# Designing a nanobody against a HicB family antitoxin

The target is a HicB family antitoxin from a toxin-antitoxin system.

Target sequence: MNVKHYTYRVSWSPEDQEHIGLCAELPSLSWLASDPAQALAGIMQVVAEAVQDMQRNGEVVPSPIADKQYSGQFRVRVPPLVHRKLAIAAAEQGVSMNRFVSAKLAG

Starting nanobody, numbered sequentially along its chain like the target: DVQLQASGGGSVQAGGSLRLSCVASQNFTTDDLGGWYRQVPGSQRERVALIAYKLPKYAGSVEGRFTISRDNAKNSIYLQMNNLKPEDSAVYYCRAGIGLKYWGQGTQVTVSS

Structure prediction before any mutation:
């Protein structure tokens, strides 16, 4: 498993006056550092250690989101009222349901 | 919500050792970030040690003398403090969770010369 392909995020924490490093594929893991580069390096190291241990223990290791193929097609269940609202809004704007919903999702 | 209970403080002579414990009210995993902070009256809190999974990091003033560890079976984070100095006297607090969002109450450490 190539953990360098995982999606990492570094953001500022005003409460701690530090940067927090996070990983989308392993969202319970985090790291704190005063420097954003160190926060990134720290979370990457923590993730690497965790994945090695998961592999050693036969646990399922998540695949990198970035390595997955996405068709752009998926199904969602919404309340019937929401479905009607979207249909009306798309019709009023003269666009397809796909175009209208896609614009809402891109937000 | 997770509650943290810190204990193990006390009085010790310079050069001595203490082991602080931090027990969580709910299971937290090796995934969670853990840390120890200390505060001297009139000063800001400082981070003494940080641990994520098996990776520790220490403040320069305590490196080589303090060791942070965890025991997930006991839902606990520890701070082994060796070769204590009077300047280590402070109230020690533990933290845990994603971004260290949970706080424990403090435990007093007093090191006499």
């Amino acid at each position: 498993m190539n953990v360098k392909h995982y999606t990492y995020r570094v953001s500022w924490s005003p409460e701690d006056q530090e940067h927090i490093g996070l990983c989308a594929e392993l969202p319970s893991l985090s790291w704190l550092a005063s420097d954003p580069a160190q926060a990134l390096a720290g979370i990457m190291q923590v993730v690497a250690e965790a994945v090695q241990d998961m592999q050693r223990n036969g646990e399922v290791v998540p695949s990198p989101i970035a390595d997955k193929q996405y068709s752009g097609q998926f199904r969602v269940r919404v309340p019937p009222l929401v479905h009607r609202k979207l249909a009306i809004a798309a019709a009023e704007q003269g666009v397809s349901m796909n175009r209208f919903v896609s614009a809402k999702l891109a937000g | 919500d997770v509650q943290l209970q810190a204990s193990g403080g006390g009085s010790v002579q310079a050069g001595g050792s203490l082991r602080l414990s931090c027990v969580a009210s709910q299971n937290f995993t090796t995934d969670d970030l853990g840390g120890w902070y200390r505060q001297v009256p009139g000063s800001q809190r400082e981070r003494v040690a940080l641990i994520a999974y098996k990776l520790p990091k220490y403040a320069g003033s305590v490196e080589g003398r303090f060791t942070i560890s965890r025991d997930n079976a006991k839902n606990s984070i520890y701070l082994q403090m060796n070769n204590l100095k009077p300047e280590d006297s402070a109230v020690y607090y533990c933290r845990a969770g994603i971004g260290l969002k949970y706080w424990g109450q403090g435990t007093q450490v007093t090191v006499s010369s």

All structures here are predictions, and effects on binding are computed from their interfaces rather than measured.

## Design 1

Q: Binder Lys57, in CDR2, rests against target Trp31. What follows from changing Lys57 to Ser?

A: The design is inferior by the score, and the starting nanobody remains the current lead. The variant cannot be placed reliably on the target. In this setting, the long lysine chain may cover the tryptophan ring better than serine can.

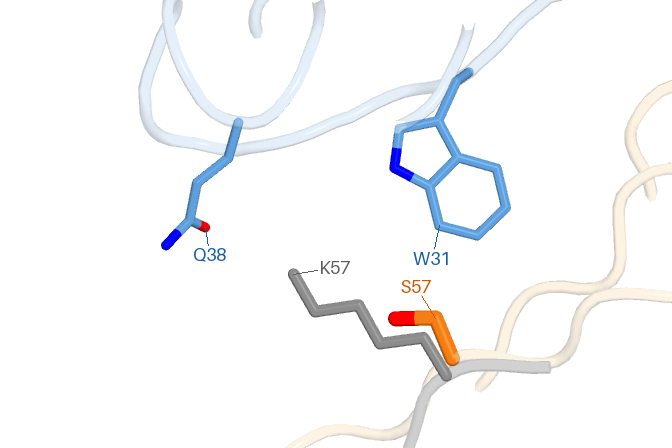
Lys57 to Ser, with the old side chain in gray, the new one in orange, and target Trp31 and Gln38 in blue. Here and below, any dashes link polar atoms that lie close in one sampled model; the description keeps to bonds found in a majority of the models.

## Design 2

Q: Binder Gly97, in CDR3, only grazes target Ser30. How does Gly97 to Ala fare?

A: It is predicted to diminish binding and is dropped. No dependable binding mode emerges, so contacts cannot explain the result. The loop may rely on glycine's backbone freedom.

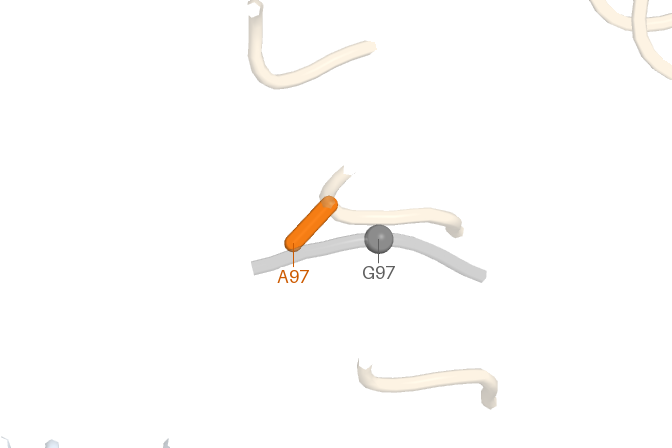
Gly97 to Ala, with no target residue close enough to be drawn.

## Design 3

Q: Binder Asp31, in CDR1, hydrogen-bonds to target Ser28 and lies against both it and Leu29. What does Asp31 to Gly do?

A: The modelled interface improves, and this becomes the current lead. Gly31 keeps just a faint contact with target Leu29, while target Asp53 loses its hydrogen bond from binder Tyr53 and its salt bridge with binder Lys54. These losses do not explain the gain; perhaps glycine lets the loop settle with less strain.

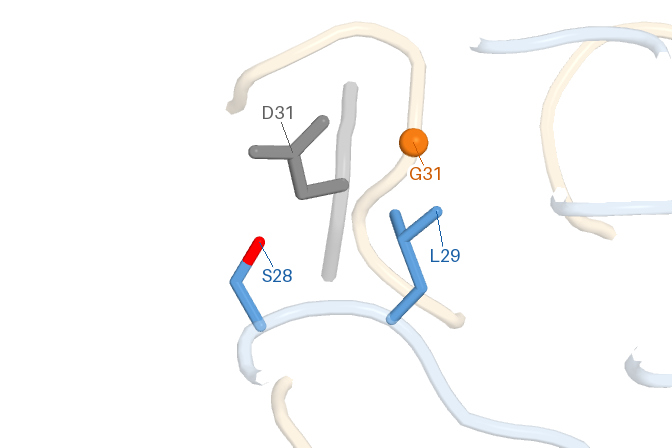
Asp31 to Gly beside target Ser28 and Leu29.

## Design 4

Q: Binder Leu33, in CDR1, sits against target Trp31 and Leu32. What is the effect of Leu33 to Phe?

A: The design is far inferior by the score, with no trustworthy placement, so leucine stays. Phenylalanine is also hydrophobic, but its broad, rigid ring may not fit beside this target strand.

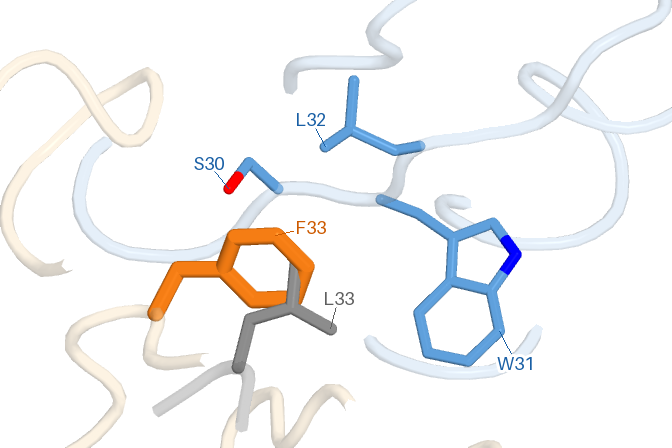
Leu33 to Phe with target Ser30, Trp31 and Leu32.

## Design 5

Q: Binder Tyr53, in CDR2, lies along a target helix at Val46, Glu49, Ala50 and Asp53. What comes of Tyr53 to Val?

A: The mutation is predicted to diminish binding greatly and is discarded. The binding geometry becomes uncertain. A short, branched side chain probably cannot span successive helical turns as the aromatic ring does.

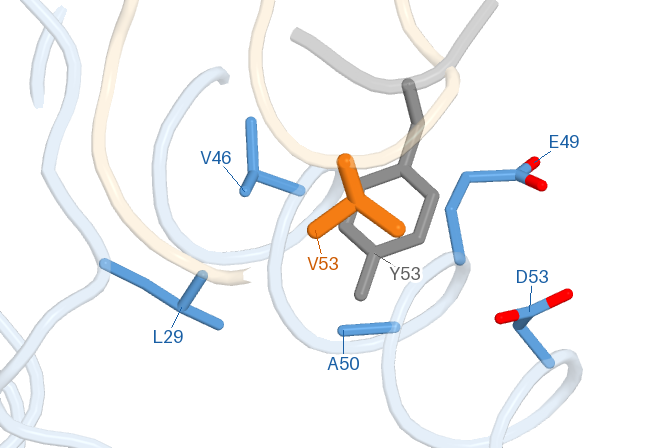
Tyr53 to Val with target Leu29, Val46, Glu49, Ala50 and Asp53.

## Design 6

Q: The backbone of binder Gly99, in CDR3, hydrogen-bonds to target Ser30. How does the interface respond to Gly99 to Asn?

A: The modelled interface deteriorates sharply, and the current lead stands. Asn99 hydrogen-bonds to target Ser30 and reaches Ile20, but binder Tyr53 loses target Glu49 and binder Leu100 loses target Leu32. A polar amide may be a poor partner for hydrophobic Ile20, with the new contacts failing to repay those lost.

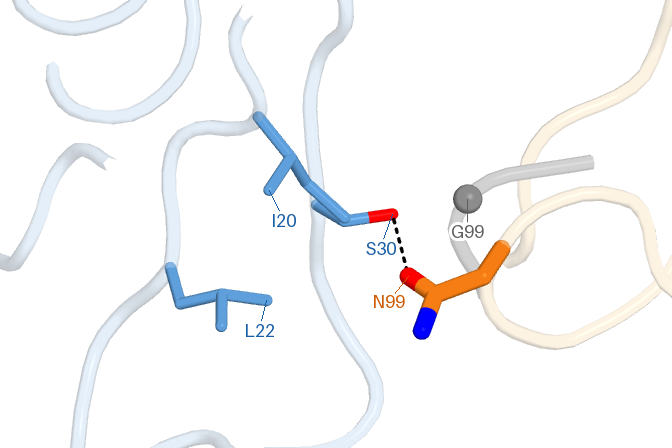
Gly99 to Asn with target Ile20, Leu22 and Ser30.

## Design 7

Q: Binder Thr30, in CDR1, brushes target Asp53, and binder Ile98, in CDR3, leans on target Ser28. What happens with Thr30 to His plus Ile98 to Leu?

A: The pair is far inferior by the score, and neither mutation is kept. No reliable complex is predicted. The bulkier histidine or leucine's different branching could disturb the fit, but their effects cannot be separated.

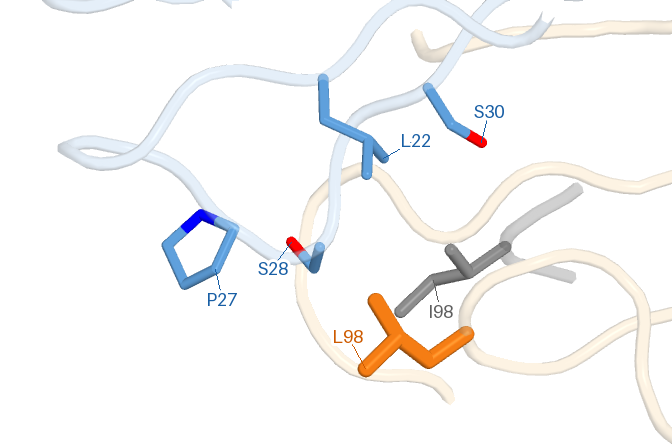
Ile98 to Leu with target Leu22, Pro27, Ser28 and Ser30.

## Design 8

Q: In CDR2, binder Ala52 nestles against target Trp31 and Val46, and binder Lys57 also meets Trp31. What results from Ala52 to Trp with Lys57 to Met?

A: Together they are predicted to diminish binding severely, and both are dropped. The nanobody's position is left in doubt. Tryptophan may overfill a space suited to a methyl group, although the methionine could also contribute.

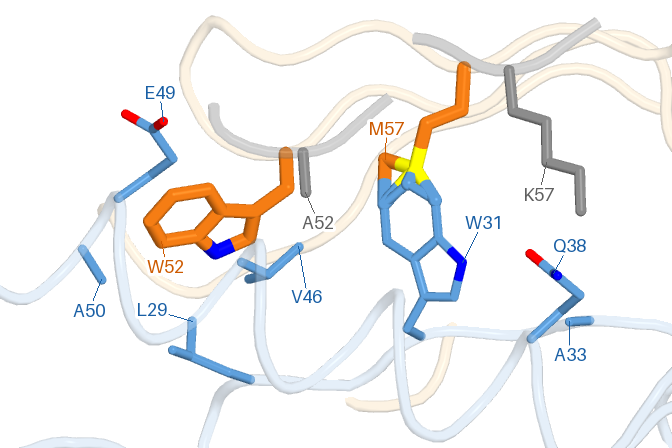
Ala52 to Trp and Lys57 to Met amid target residues including Trp31, Gln38 and Val46.

## Design 9

Q: Binder Leu50, in CDR2, presses against target Trp31 and Leu32. How does Leu50 to Val turn out?

A: It is far inferior by the score and is set aside. The model finds no convincing arrangement. Valine is one carbon shorter and may fail to reach this hydrophobic patch.

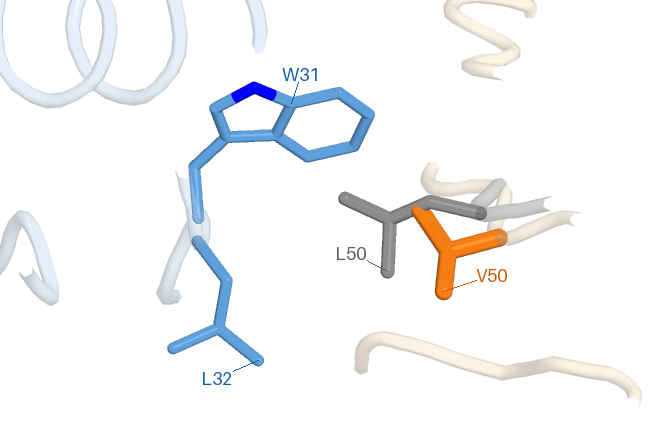
Leu50 to Val beside target Trp31 and Leu32.

## Design 10

Q: At the same contact with target Trp31 and Leu32, what about binder Leu50 to Tyr?

A: This too is predicted to diminish binding greatly, again without a dependable placement, and Leu50 stays. Since both a smaller and a larger residue lose, the patch seems to select for leucine's size and shape.

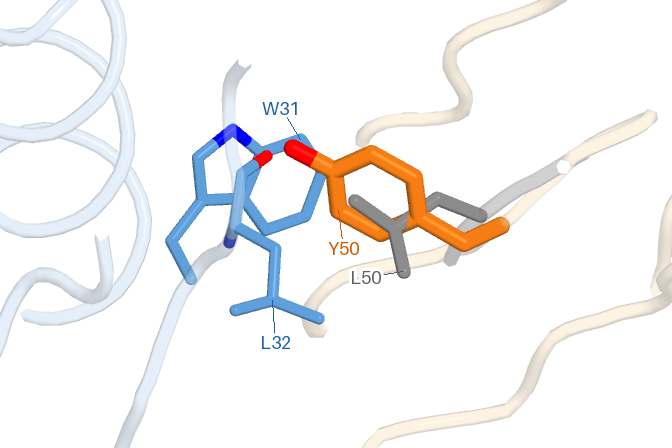
Leu50 to Tyr, laid onto the earlier design's pose, with target Trp31 and Leu32.

## Design 11

Q: Binder Gly31 makes only glancing contact with target Leu29. What does Gly31 to Ala bring?

A: The modelled interface deteriorates markedly, so glycine is retained. Ala31 has no consistent target contact, though binder Lys54 regains its salt bridge with target Asp53. Glycine outperforms both aspartate and alanine, suggesting that backbone freedom or the absence of a side chain matters more than removing a charge.

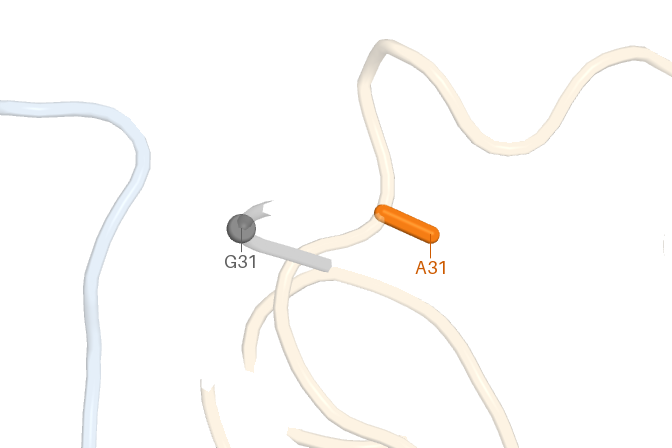
Gly31 to Ala, with the old binder laid onto the new pose and no target residue near enough to draw.

## Design 12

Q: Binder Lys57 still rests on target Trp31 in the current lead. How does Lys57 to Ser behave with binder Gly31 present?

A: It is inferior by the score and is not adopted. Ser57 keeps contact with target Trp31, and binder framework residue Arg47 gains close contact with target Glu18. These contacts offer no clear reason for the decline.

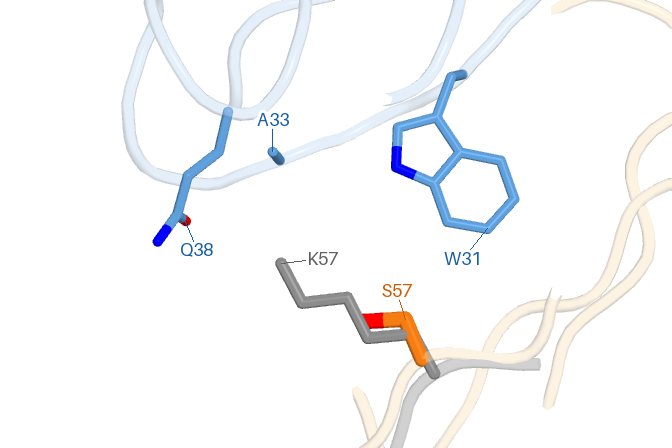
Lys57 to Ser with target Trp31, Ala33 and Gln38.

## Design 13

Q: Binder Tyr53 covers target Val46, Glu49, Ala50 and Asp53, while binder Ile98 meets target Ser28. What follows from Tyr53 to Glu with Ile98 to Val?

A: The combination is predicted to diminish binding steeply and is rejected. No credible binding mode is found. Glutamate would put a negative charge beside the acidic target helix, a plausible source of repulsion, but the shorter valine may share the blame.

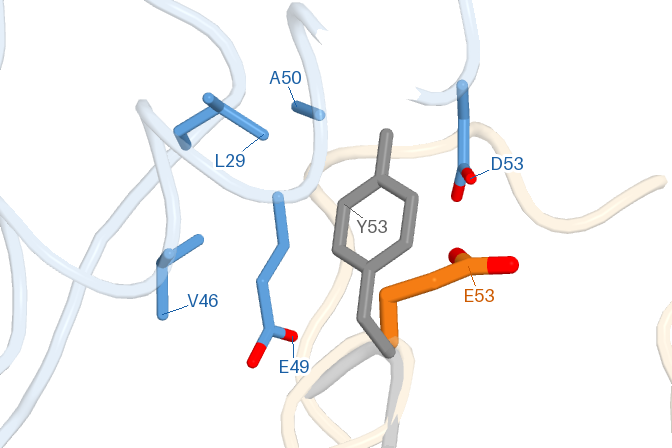
Tyr53 to Glu with target Leu29, Val46, Glu49, Ala50 and Asp53.

## Design 14

Q: Binder Leu33 contacts target Trp31 and Leu32. What is the outcome of Leu33 to Val?

A: The design is far inferior by the score, and the current lead is unchanged. Its placement is unreliable. With phenylalanine also disfavored, hydrophobicity alone seems insufficient here, and leucine's length and branching probably matter.

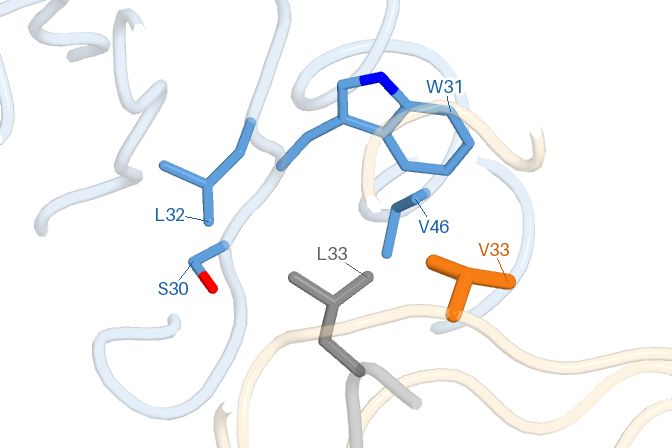
Leu33 to Val with target Ser30, Trp31, Leu32 and Val46.

## Design 15

Q: Binder Pro56, in CDR2, has no persistent contact with the target. What happens on changing Pro56 to Thr?

A: The mutation is predicted to boost binding and joins Gly31 in the current lead. Thr56 only skims target Trp31, but its neighbors gain contacts. Binder Lys54 forms a backbone hydrogen bond to target Glu49, and binder Leu55 settles against target Trp31 and Gly42. Removing proline's ring probably frees the loop to fit the target's strand and helix more closely.

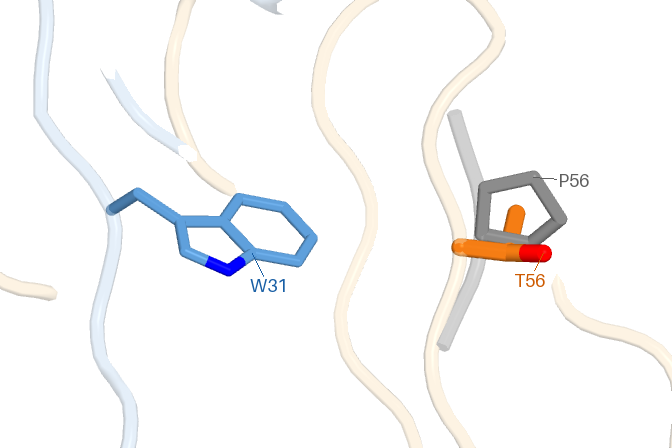
Pro56 to Thr near target Trp31.

## Design 16

Q: Binder Asp32, in CDR1, lightly contacts target Ser28, and binder Tyr53 lies on target Glu49, Ala50 and Asp53. How do Asp32 to Asn and Tyr53 to Gly fare together?

A: The modelled interface deteriorates, and neither is carried forward. Asn32 hydrogen-bonds to target Ser28, including its backbone, while Gly53 just grazes target Glu49. Binder Thr30 gains a hydrogen bond and close contact with target Asp53, and binder Lys54 rests against target Glu49.

However, binder Gly99 loses its hydrogen bond to target Ser30, and binder Leu100 leaves target Leu32. The added polar contacts apparently cannot replace the tyrosine ring and these CDR3 contacts, though neither mutation is tested alone.

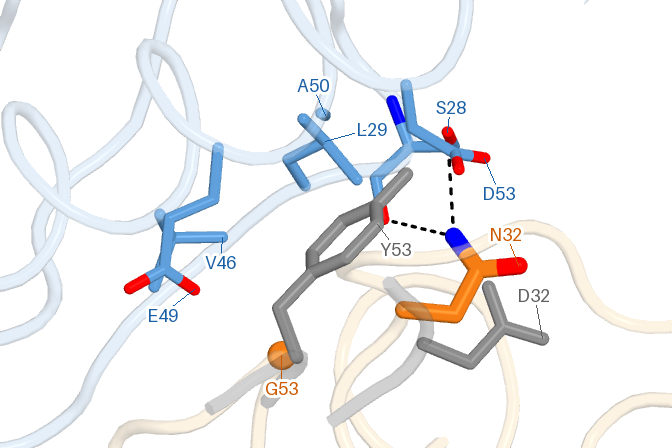
Tyr53 to Gly and Asp32 to Asn with target residues including Ser28, Glu49, Ala50 and Asp53.

## Design 17

Q: Binder Lys57 now only brushes target Trp31, and binder Gly99 makes its backbone hydrogen bond to target Ser30. What comes of Lys57 to Ser with Gly99 to Phe?

A: The design is superior by the score, and both mutations enter the current lead. Ser57 sits against target Trp31, and Phe99 covers target Ile20, Leu22 and Ser30 in place of the hydrogen bond. Binder Leu33 and Leu100 both lose target Leu32.

An aromatic ring plausibly suits the hydrophobic Ile20 and Leu22 better than asparagine does. Still, neither mutation is tested alone with binder Thr56 present, so the credit belongs to the pair.

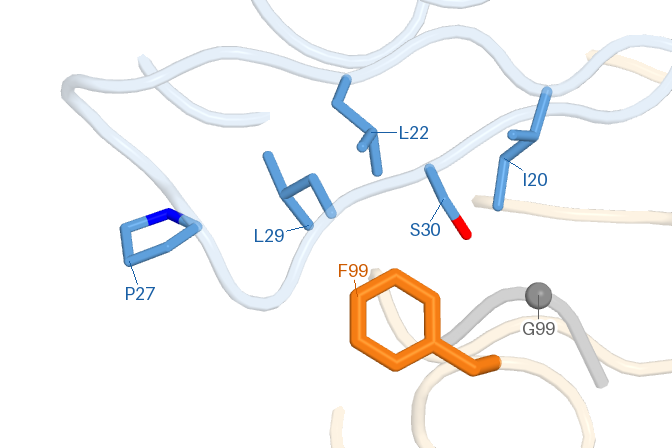
Gly99 to Phe with target Ile20, Leu22, Pro27, Leu29 and Ser30.

## Design 18

Q: Binder Gly97 now has no lasting target contact, and binder Ile98 rests on target Ser28. What is the effect of Gly97 to Lys with Ile98 to Thr?

A: The pair is predicted to diminish binding and is dropped. Lys97 finds no steady partner, while Thr98 contacts target Ile20 and Leu32 and hydrogen-bonds to Ser30. Binder Leu33 regains target Leu32 and binder Arg47 closes on target Glu18, but binder Leu33 and Phe99 both lose target Ser30. CDR3 seems to shift into a less favorable fit, and either mutation could be responsible.

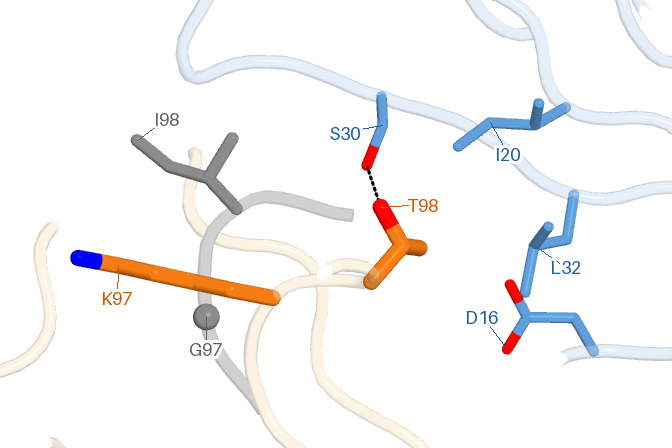
Ile98 to Thr and Gly97 to Lys, with the old binder laid onto the new pose, near target Asp16, Ile20, Ser30 and Leu32.

## The final nanobody

Design 17 is the best overall, carrying Asp31 to Gly, Pro56 to Thr, Lys57 to Ser and Gly99 to Phe. It is far superior to the start by the score, and its interface is predicted with confidence.

Final sequence: DVQLQASGGGSVQAGGSLRLSCVASQNFTTGDLGGWYRQVPGSQRERVALIAYKLTSYAGSVEGRFTISRDNAKNSIYLQMNNLKPEDSAVYYCRAGIFLKYWGQGTQVTVSS

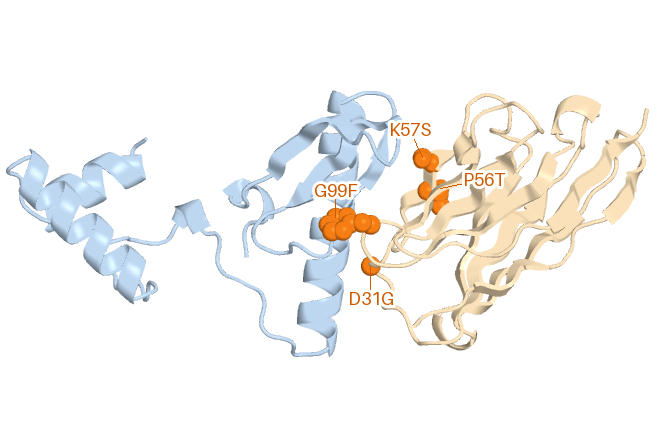
The final complex, with the target in pale blue, the binder in pale orange and side chains that differ from the start as orange spheres.

## What this target wants from a binder

The predictions favor a closely fitted hydrophobic center around target Trp31, with leucines at binder positions 33 and 50, a small Ala52, and Leu55 reaching across to the helix. They also favor aromatic side chains on either flank: binder Tyr53 along the helix from target Val46 to Asp53, and binder Phe99, introduced with Ser57, over target Ile20 and Leu22.

Binder Ile98 rests on target Ser28. Binder Arg47 and Arg95 form salt bridges with target Glu18 and Asp16 respectively, although no mutation tests their value. Residues that hardly contact the target matter too, with glycine preferred at binder position 31 and threonine over proline at 56, probably through loop shape.

The predictions argue against resizing binder Leu33 or Leu50, removing the Tyr53 ring, or placing asparagine at 99. More tentatively, they disfavor bulk at 52, negative charge at 53 and replacing Gly97 or Ile98. An extra hydrogen bond or salt bridge is not enough reason to keep a mutation, since several designs gain one and are still predicted to bind less well.